Interviewer: What is the target, and what are we starting from?

Designer: The target is a putative catalytic core domain of a bacterial MazG-type NTP pyrophosphohydrolase. The binder is a nanobody, a single antibody domain that reaches its target with three loops, CDR1 to CDR3. Residues are numbered straight along each chain, not by an antibody scheme.

Target sequence: MKKFDSNYKLLEDMYRDGYFPNFLVDKVKNLVQEVITLLETGERDLENIQRKFDEMTLAINDLEEEFEENDSELETAARESIGETVAYILEWFDIDIDVETAISEREW
Starting binder sequence: QVQLVESGGGLVQAGGSLRLSCAASERTSDLKAVGWFRQAPGKEREFVAAIWLGAGATDYADSVKGRFTISRDNNKNTISLQMNSLKPEDTAVYYCAAQERWLRLKREENYDHWGQGTQVTVSS

A model of the two together, with the target as the first chain:
């Protein structure tokens, strides 16, 4: 079982950007962490991994209202940060899914 | 159309250092990652290092970890590869490449733009 890179800062660009409230970025990070946790168990079936990414992505969609209530929005900068974070995860675990497919259920 | 130009190649003795640079002809805002690949005579082209252009996370082939460092220059239009502790087996043509999507870094087919290559020769 391979552990994720303990030095990689998930969603670093979103945390650095004051437009995104940290407590909401924490919720996105926790959802991303659930995928990482699955991959750390040794899961490598691409269909199971894709379903887990779909769960993550749909749950992130549900956070959009909370961002708006806090004068924020899941927009281009958020999409780029989440996309690059997912790309890093896929590369780290050697998963043969491209990012656009992995987060294809996104509404952001 | 993005054009990539490598520079910094040359002849060096084993144990020496070289710094390669990759300059893009246009702004790189559409690019997601830049990578370096190399091809030795009679061998397949292989991944060396790459950098994600967002937060700057990097990846390296096992054969170069700890010896090579990929980085962005201050203006961010130039990507450099610092090669230290060079060995004769590092002798190759080094190519800079860039991709416009978040695809796997180590797969050369994922890269949309390629430079012409620069020769690095490490003598014993």

Structures and outcomes alike are computed here; nothing about binding has been measured.

Interviewer: How does the starting design sit?

Designer: On a strongly acidic patch of the target, in the model. In CDR1, binder K32 forms a salt bridge with target E80. In CDR2, W52 packs against E84 and A87, the backbones of G54 and A55 hydrogen-bond to E84, and A57 packs against Y8 and Y88. D59 is the odd one out, an acid close to target E91. CDR3 does the most: W102 covers E80, G83, E84, A87 and V99, R104 pairs with E91 and D94 and also hydrogen-bonds to the backbone of I95, and L105 holds E91. R101 and R107 pair with D98 and D96, while L103 packs on D98.

Interviewer: The first round makes two substitutions together, G54S in CDR2 and L103N in CDR3. What happens?

Designer: The pair comes out behind in the prediction, so the starting design stays the reference. Before the change, G54 offers its backbone to E84 and L103 rests on D98. Afterwards the model can't place either new residue dependably, so the contacts don't explain the result, and nothing separates one substitution's effect from the other's.

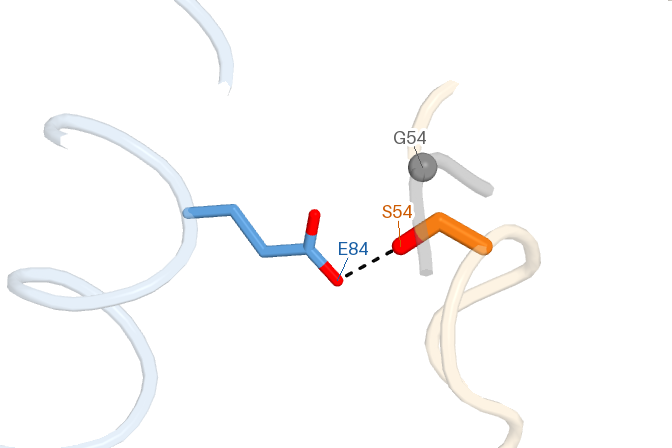
Binder substitution G54S beside target residue E84, with the old side chain in gray, the new one in orange and the target in blue. These views use one predicted model apiece and draw its polar contacts as dashes; the text goes by what most predictions agree on, which may be fewer bonds.

Interviewer: Next is A57G, at the end of CDR2 that faces two target tyrosines. Does trimming that side chain matter?

Designer: It puts the design ahead in the prediction, and A57G is carried forward in the new reference. The alanine packs on Y8 and Y88; the glycine only grazes them. The contact list shrinks while the predicted ranking improves, so contacts alone don't account for the gain.

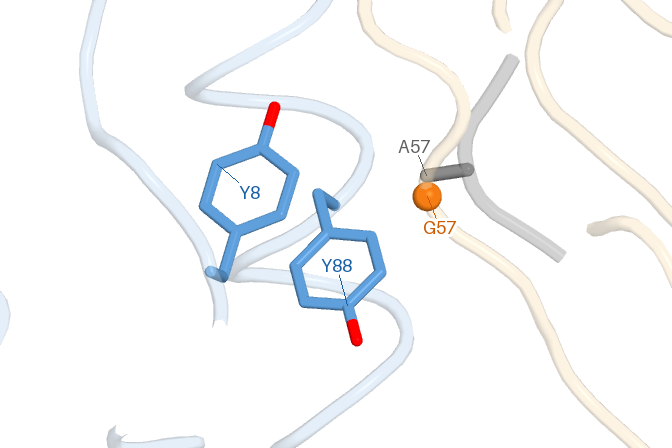
Binder substitution A57G near target residues Y8 and Y88.

Interviewer: The following round combines D59N in CDR2 with R104Q in CDR3. One removes a negative charge near E91, the other a positive one. How does that balance out?

Designer: Badly: the double variant lands far behind the reference, which is unchanged. N59 does swap an awkward like-charge approach for a hydrogen bond and packing on E91. Q104 still hydrogen-bonds to the backbone of I95, but the salt bridges to E91 and D94 are gone. A neutral side chain can't replace a positive charge between two acids, which is a likely reason for the drop, though the two substitutions are never tested apart.

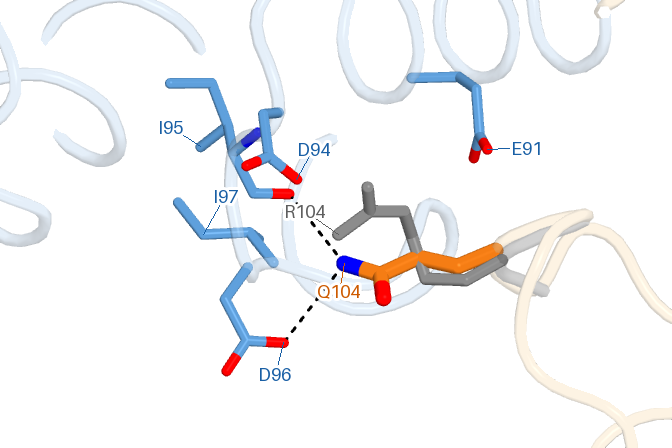
Binder substitution R104Q among target residues E91, D94, I95, D96 and I97.

Interviewer: A55G now, in the middle of CDR2. Only a methyl group goes. Is that a small matter?

Designer: Not to the model, which places the variant far behind. The reference keeps A55, whose backbone hydrogen-bonds to E84. With glycine there, the position has no reliable placement. Glycine is more flexible than alanine, which may loosen this stretch of loop, but the contacts can't confirm that.

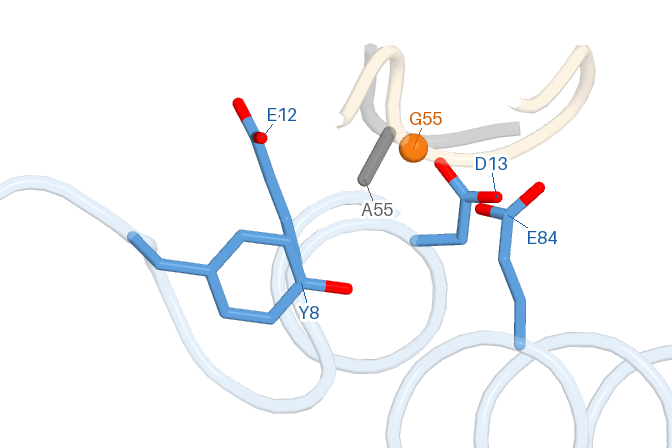
Binder substitution A55G near target residues Y8, E12, D13 and E84.

Interviewer: Then W52D, which puts an acid where a large aromatic sits. What does the prediction say?

Designer: Far behind again, and the tryptophan stays. In the reference, W52 packs on E84, A87 and Y88; D52 has no trustworthy pose. The likely trouble is plain: aspartate gives up the aromatic surface and brings a negative charge towards E84, also negative.

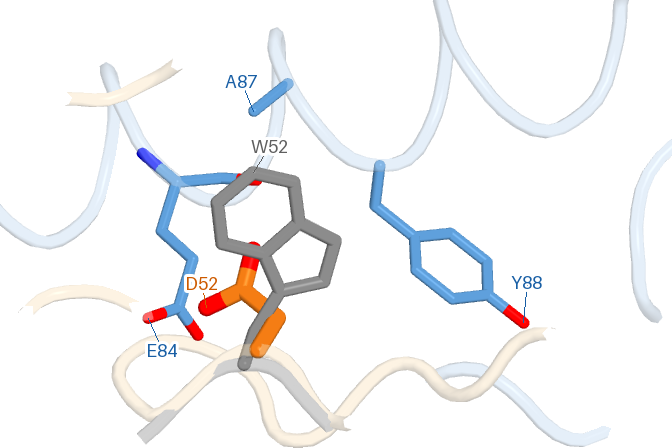
Binder substitution W52D, laid onto the earlier design's pose, with target residues E84, A87 and Y88.

Interviewer: G56Y goes the other way, from no side chain to a big one. Does the extra surface help?

Designer: No, the tyrosine variant falls well behind in the prediction, and G56 is retained. The glycine makes only slight contact with E84, so there is little to lose directly. The model can't settle on a position for Y56. Perhaps the loop has no room for such bulk here, but that is inferred from size alone.

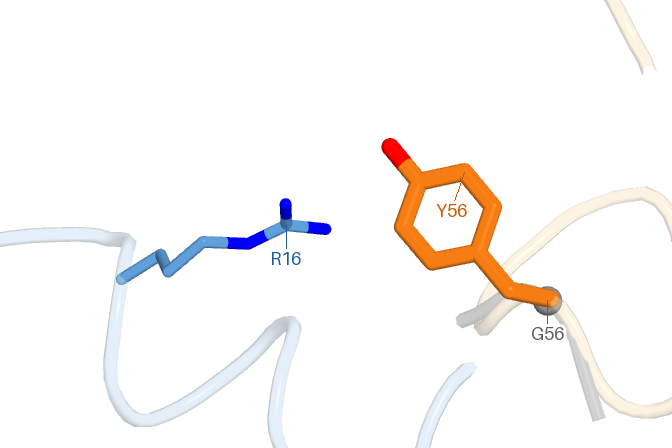
Binder substitution G56Y near target residue R16.

Interviewer: L105F in CDR3 trades one greasy side chain for a larger, aromatic one. What becomes of its hold on E91?

Designer: The hold survives, yet the variant comes out far behind and the reference keeps L105. Both residues pack on E91 and give it a backbone hydrogen bond, and with F105 in place, R104 packs on E91 as well. On paper nothing is lost, so these contacts don't explain the fall.

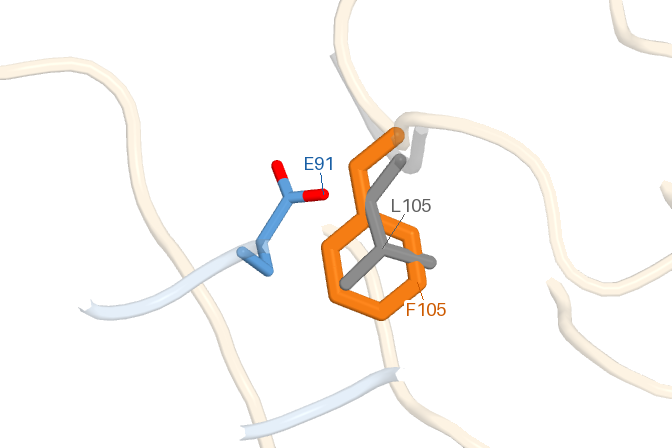
Binder substitution L105F at target residue E91.

Interviewer: The next substitution is L103Y, also in CDR3. Can a tyrosine make more of D98 than the leucine does?

Designer: It touches more, but comes out behind in the prediction, and L103 remains. In the current reference the leucine just brushes D98. Y103 packs on it properly, and R104 gains packing on E91. Added contact isn't a predicted gain here, and the contact list doesn't say why.

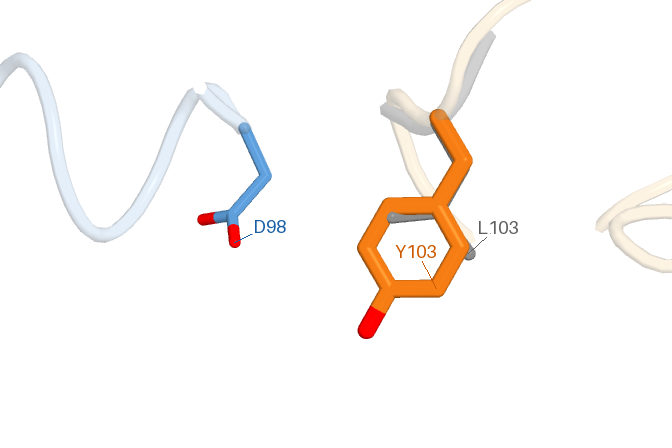
Binder substitution L103Y beside target residue D98.

Interviewer: K106Q keeps a long polar side chain but drops its positive charge. How much does that matter next to E91?

Designer: Enough to leave the variant behind the reference, though not among the heaviest losses. K106 makes light contact with E91, and Q106 makes none that lasts, even though R104 picks up packing on the same glutamate. Losing a positive charge near an acid is a reasonable explanation.

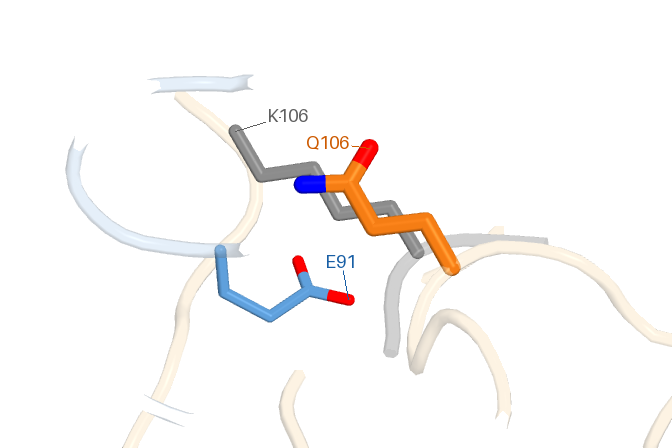
Binder substitution K106Q near target residue E91.

Interviewer: Another pair follows, L53F and A55T, side by side in CDR2. What do two larger side chains do there?

Designer: Together they drop far behind in the prediction, and neither is kept. L53 only skims E84, while A55 gives it a backbone hydrogen bond. Neither replacement has a dependable pose. Added bulk may be poorly tolerated in this short stretch, but the round can't say which residue is responsible.

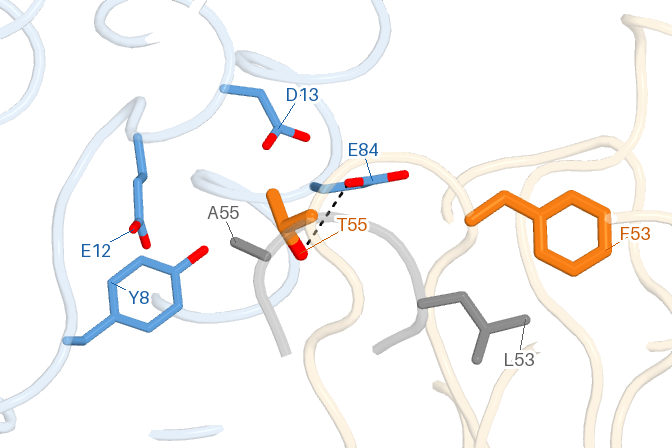
Binder substitutions L53F and A55T near target residues Y8, E12, D13 and E84.

Interviewer: Now G54F with G57A, the second of which restores the starting alanine. Does that pairing work?

Designer: It comes out far behind, despite a longer list of contacts. F54 packs on D13, A77, E80, S81 and E84 and keeps the backbone hydrogen bond to E84, while A57 packs on Y88 again. Elsewhere, W102 moves its packing from E84 to R79, and R104 gains E91. That shift in W102 may be part of the cost, but the blame can't be divided from this round alone.

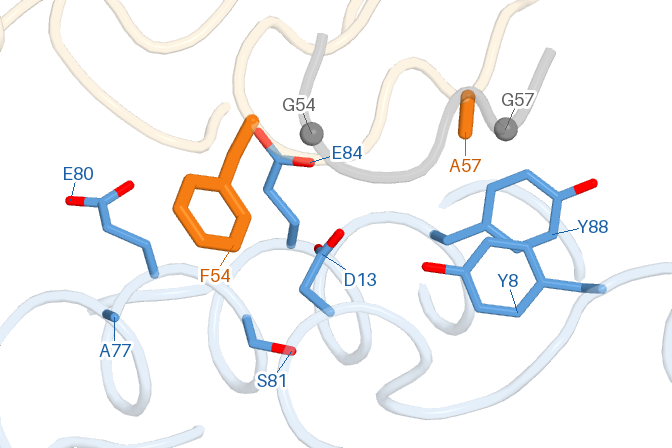
Binder substitutions G54F and G57A among target residues Y8, D13, A77, E80, S81, E84 and Y88.

Interviewer: G54F on its own is next, with G57 left in place. Is the phenylalanine acceptable by itself?

Designer: It still comes out behind, though by less than the pair did, so G54 stays. F54 packs on D13, E80 and S81 and retains the backbone hydrogen bond to E84. Its new neighbours are charged or polar, which suits a greasy ring poorly; that is a plausible reason for the lower ranking. The comparison also suggests that restoring A57 adds to the damage when F54 is present.

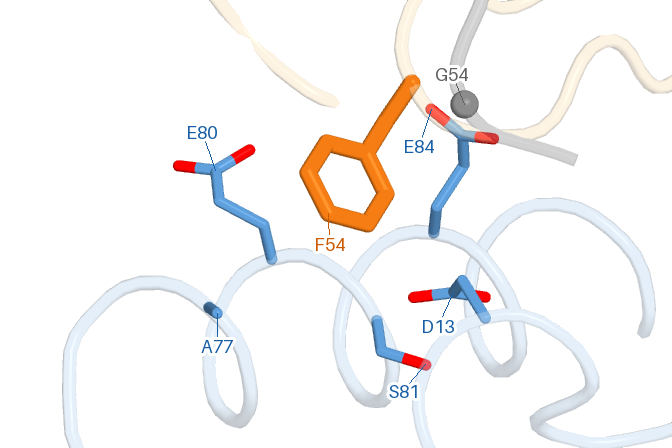
Binder substitution G54F among target residues D13, A77, E80, S81 and E84.

Interviewer: W102K places a positive charge in the acidic patch. Could charge do the work of that tryptophan?

Designer: Not according to the model, where the lysine variant trails by a wide margin. W102 packs across E80, G83, E84, A87 and V99, and K102 has no pose that can be relied on. Lysine suits the glutamates but lacks the broad aromatic surface, and that loss probably outweighs the charge.

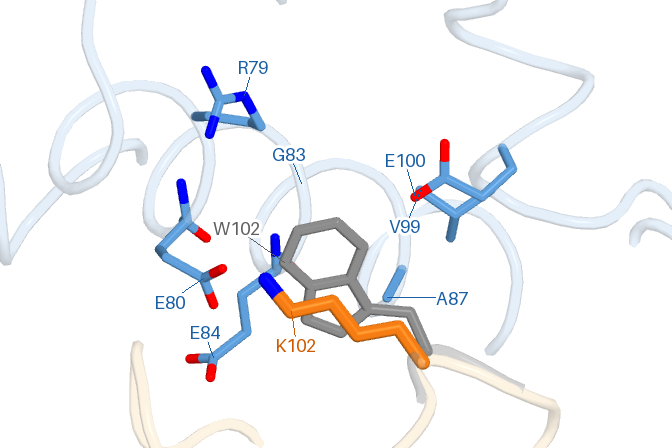
Binder substitution W102K, laid onto the earlier design's pose, with target residues R79, E80, G83, E84, A87, V99 and E100.

Interviewer: S29F sits in CDR1, away from these contacts. Does it register at all?

Designer: Hardly: it comes out level with the reference, which is left as it is. Neither S29 nor F29 has a steady contact with the target, so a near-neutral result fits.

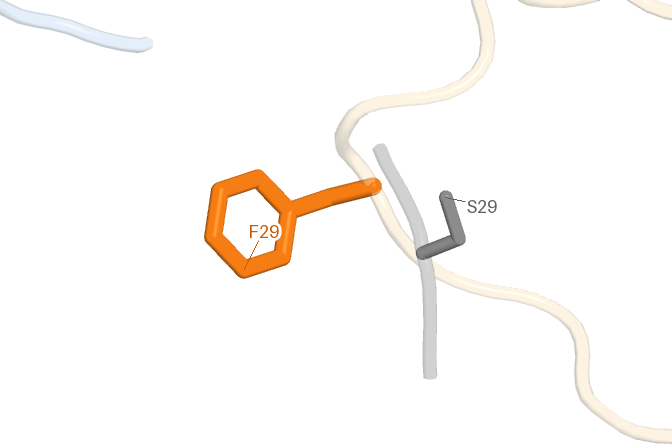
Binder substitution S29F, with the old binder laid onto the new pose and no target residue close enough to draw.

Interviewer: Back to position 52 with W52F, one aromatic for a smaller one. What changes?

Designer: The variant comes out far ahead in the prediction and becomes the reference. F52 packs on the same three residues as the tryptophan, E84, A87 and Y88. Around it, A55 now packs on Y8 and R104 on E91. Perhaps the smaller ring lets its neighbours settle closer while keeping the aromatic contact.

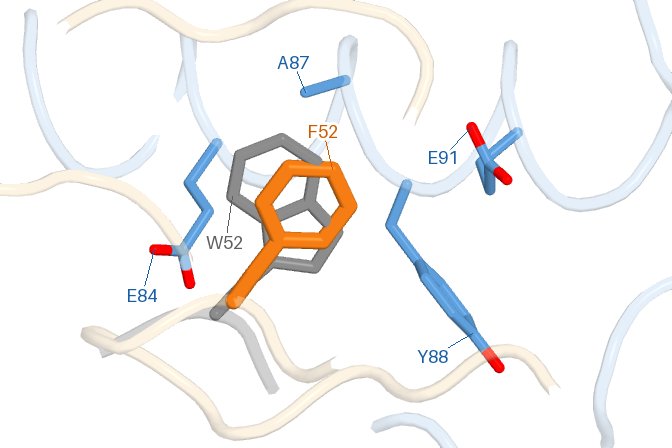
Binder substitution W52F near target residues E84, A87, Y88 and E91.

Interviewer: The next round joins A33G in CDR1 to L103S in CDR3. What does the model make of the two?

Designer: The pair comes out ahead, so both are carried forward. Position 33 has no steady target contact before or after. L103 brushes D98, whereas S103 brushes A87, E91 and V99. Meanwhile W102 gives up packing on E80 and A87 but gains hydrogen bonds to E80, side chain and backbone, and R104 adds packing on L90. Those new polar contacts may help, but the credit can't be split between the substitutions.

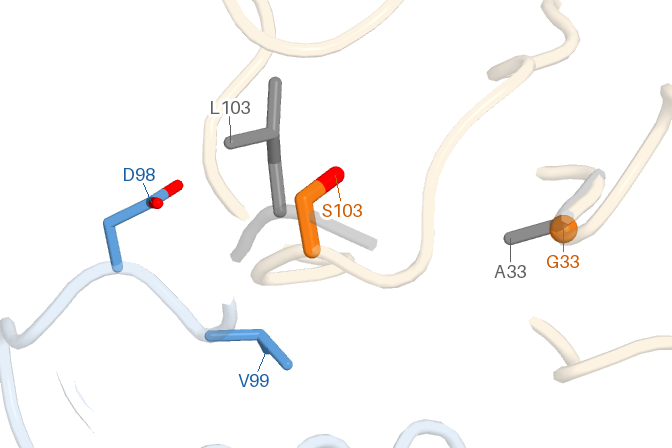
Binder substitutions A33G and L103S near target residues D98 and V99.

Interviewer: Which design is best overall, then?

Designer: That last one, carrying A33G, W52F, A57G and L103S. It ranks far ahead of the starting design, and the model is confident of its interface, though whether it binds in reality is unknown.

Final binder sequence: QVQLVESGGGLVQAGGSLRLSCAASERTSDLKGVGWFRQAPGKEREFVAAIFLGAGGTDYADSVKGRFTISRDNNKNTISLQMNSLKPEDTAVYYCAAQERWSRLKREENYDHWGQGTQVTVSS

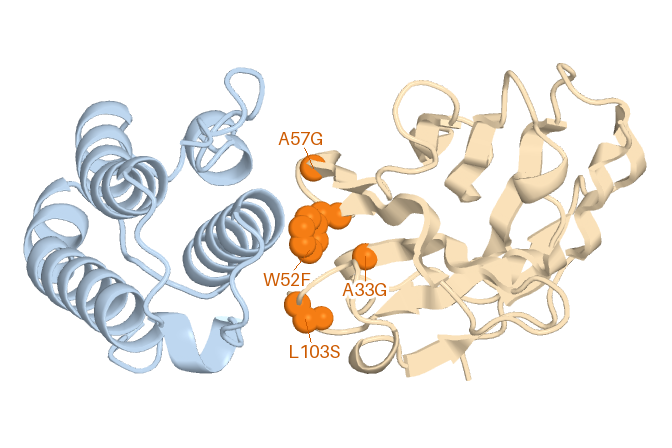
The whole final complex, target in pale blue and binder in pale orange, with the side chains that differ from the start shown as orange spheres.

Interviewer: What does this target want from a binder?

Designer: The predictions favor positive charge for its acidic rim and aromatic surface for the helix face beside it. At 104, arginine spans E91 and D94, and the one variant without it falls far behind, albeit alongside D59N. K106 is better left positive; K32 and R107 pair with E80 and D96 but are never varied. Position 52 wants an aromatic, with phenylalanine predicted better than tryptophan and aspartate poor. Position 102 wants its tryptophan rather than a lysine. L105 is best kept, even though its contacts don't show why.

In CDR2, small residues are favored: glycine at 54 and 56, alanine at 55, and glycine at 57. Large side chains at 54 and 56 fare poorly, and so does glycine at 55, so smaller isn't always better. At 103, tyrosine falls behind, while asparagine and serine are tried only in company, leaving that position open. Above all, avoid putting acids against the glutamates, and don't count contacts as proof: several variants here touch more of the target and are still predicted to be worse.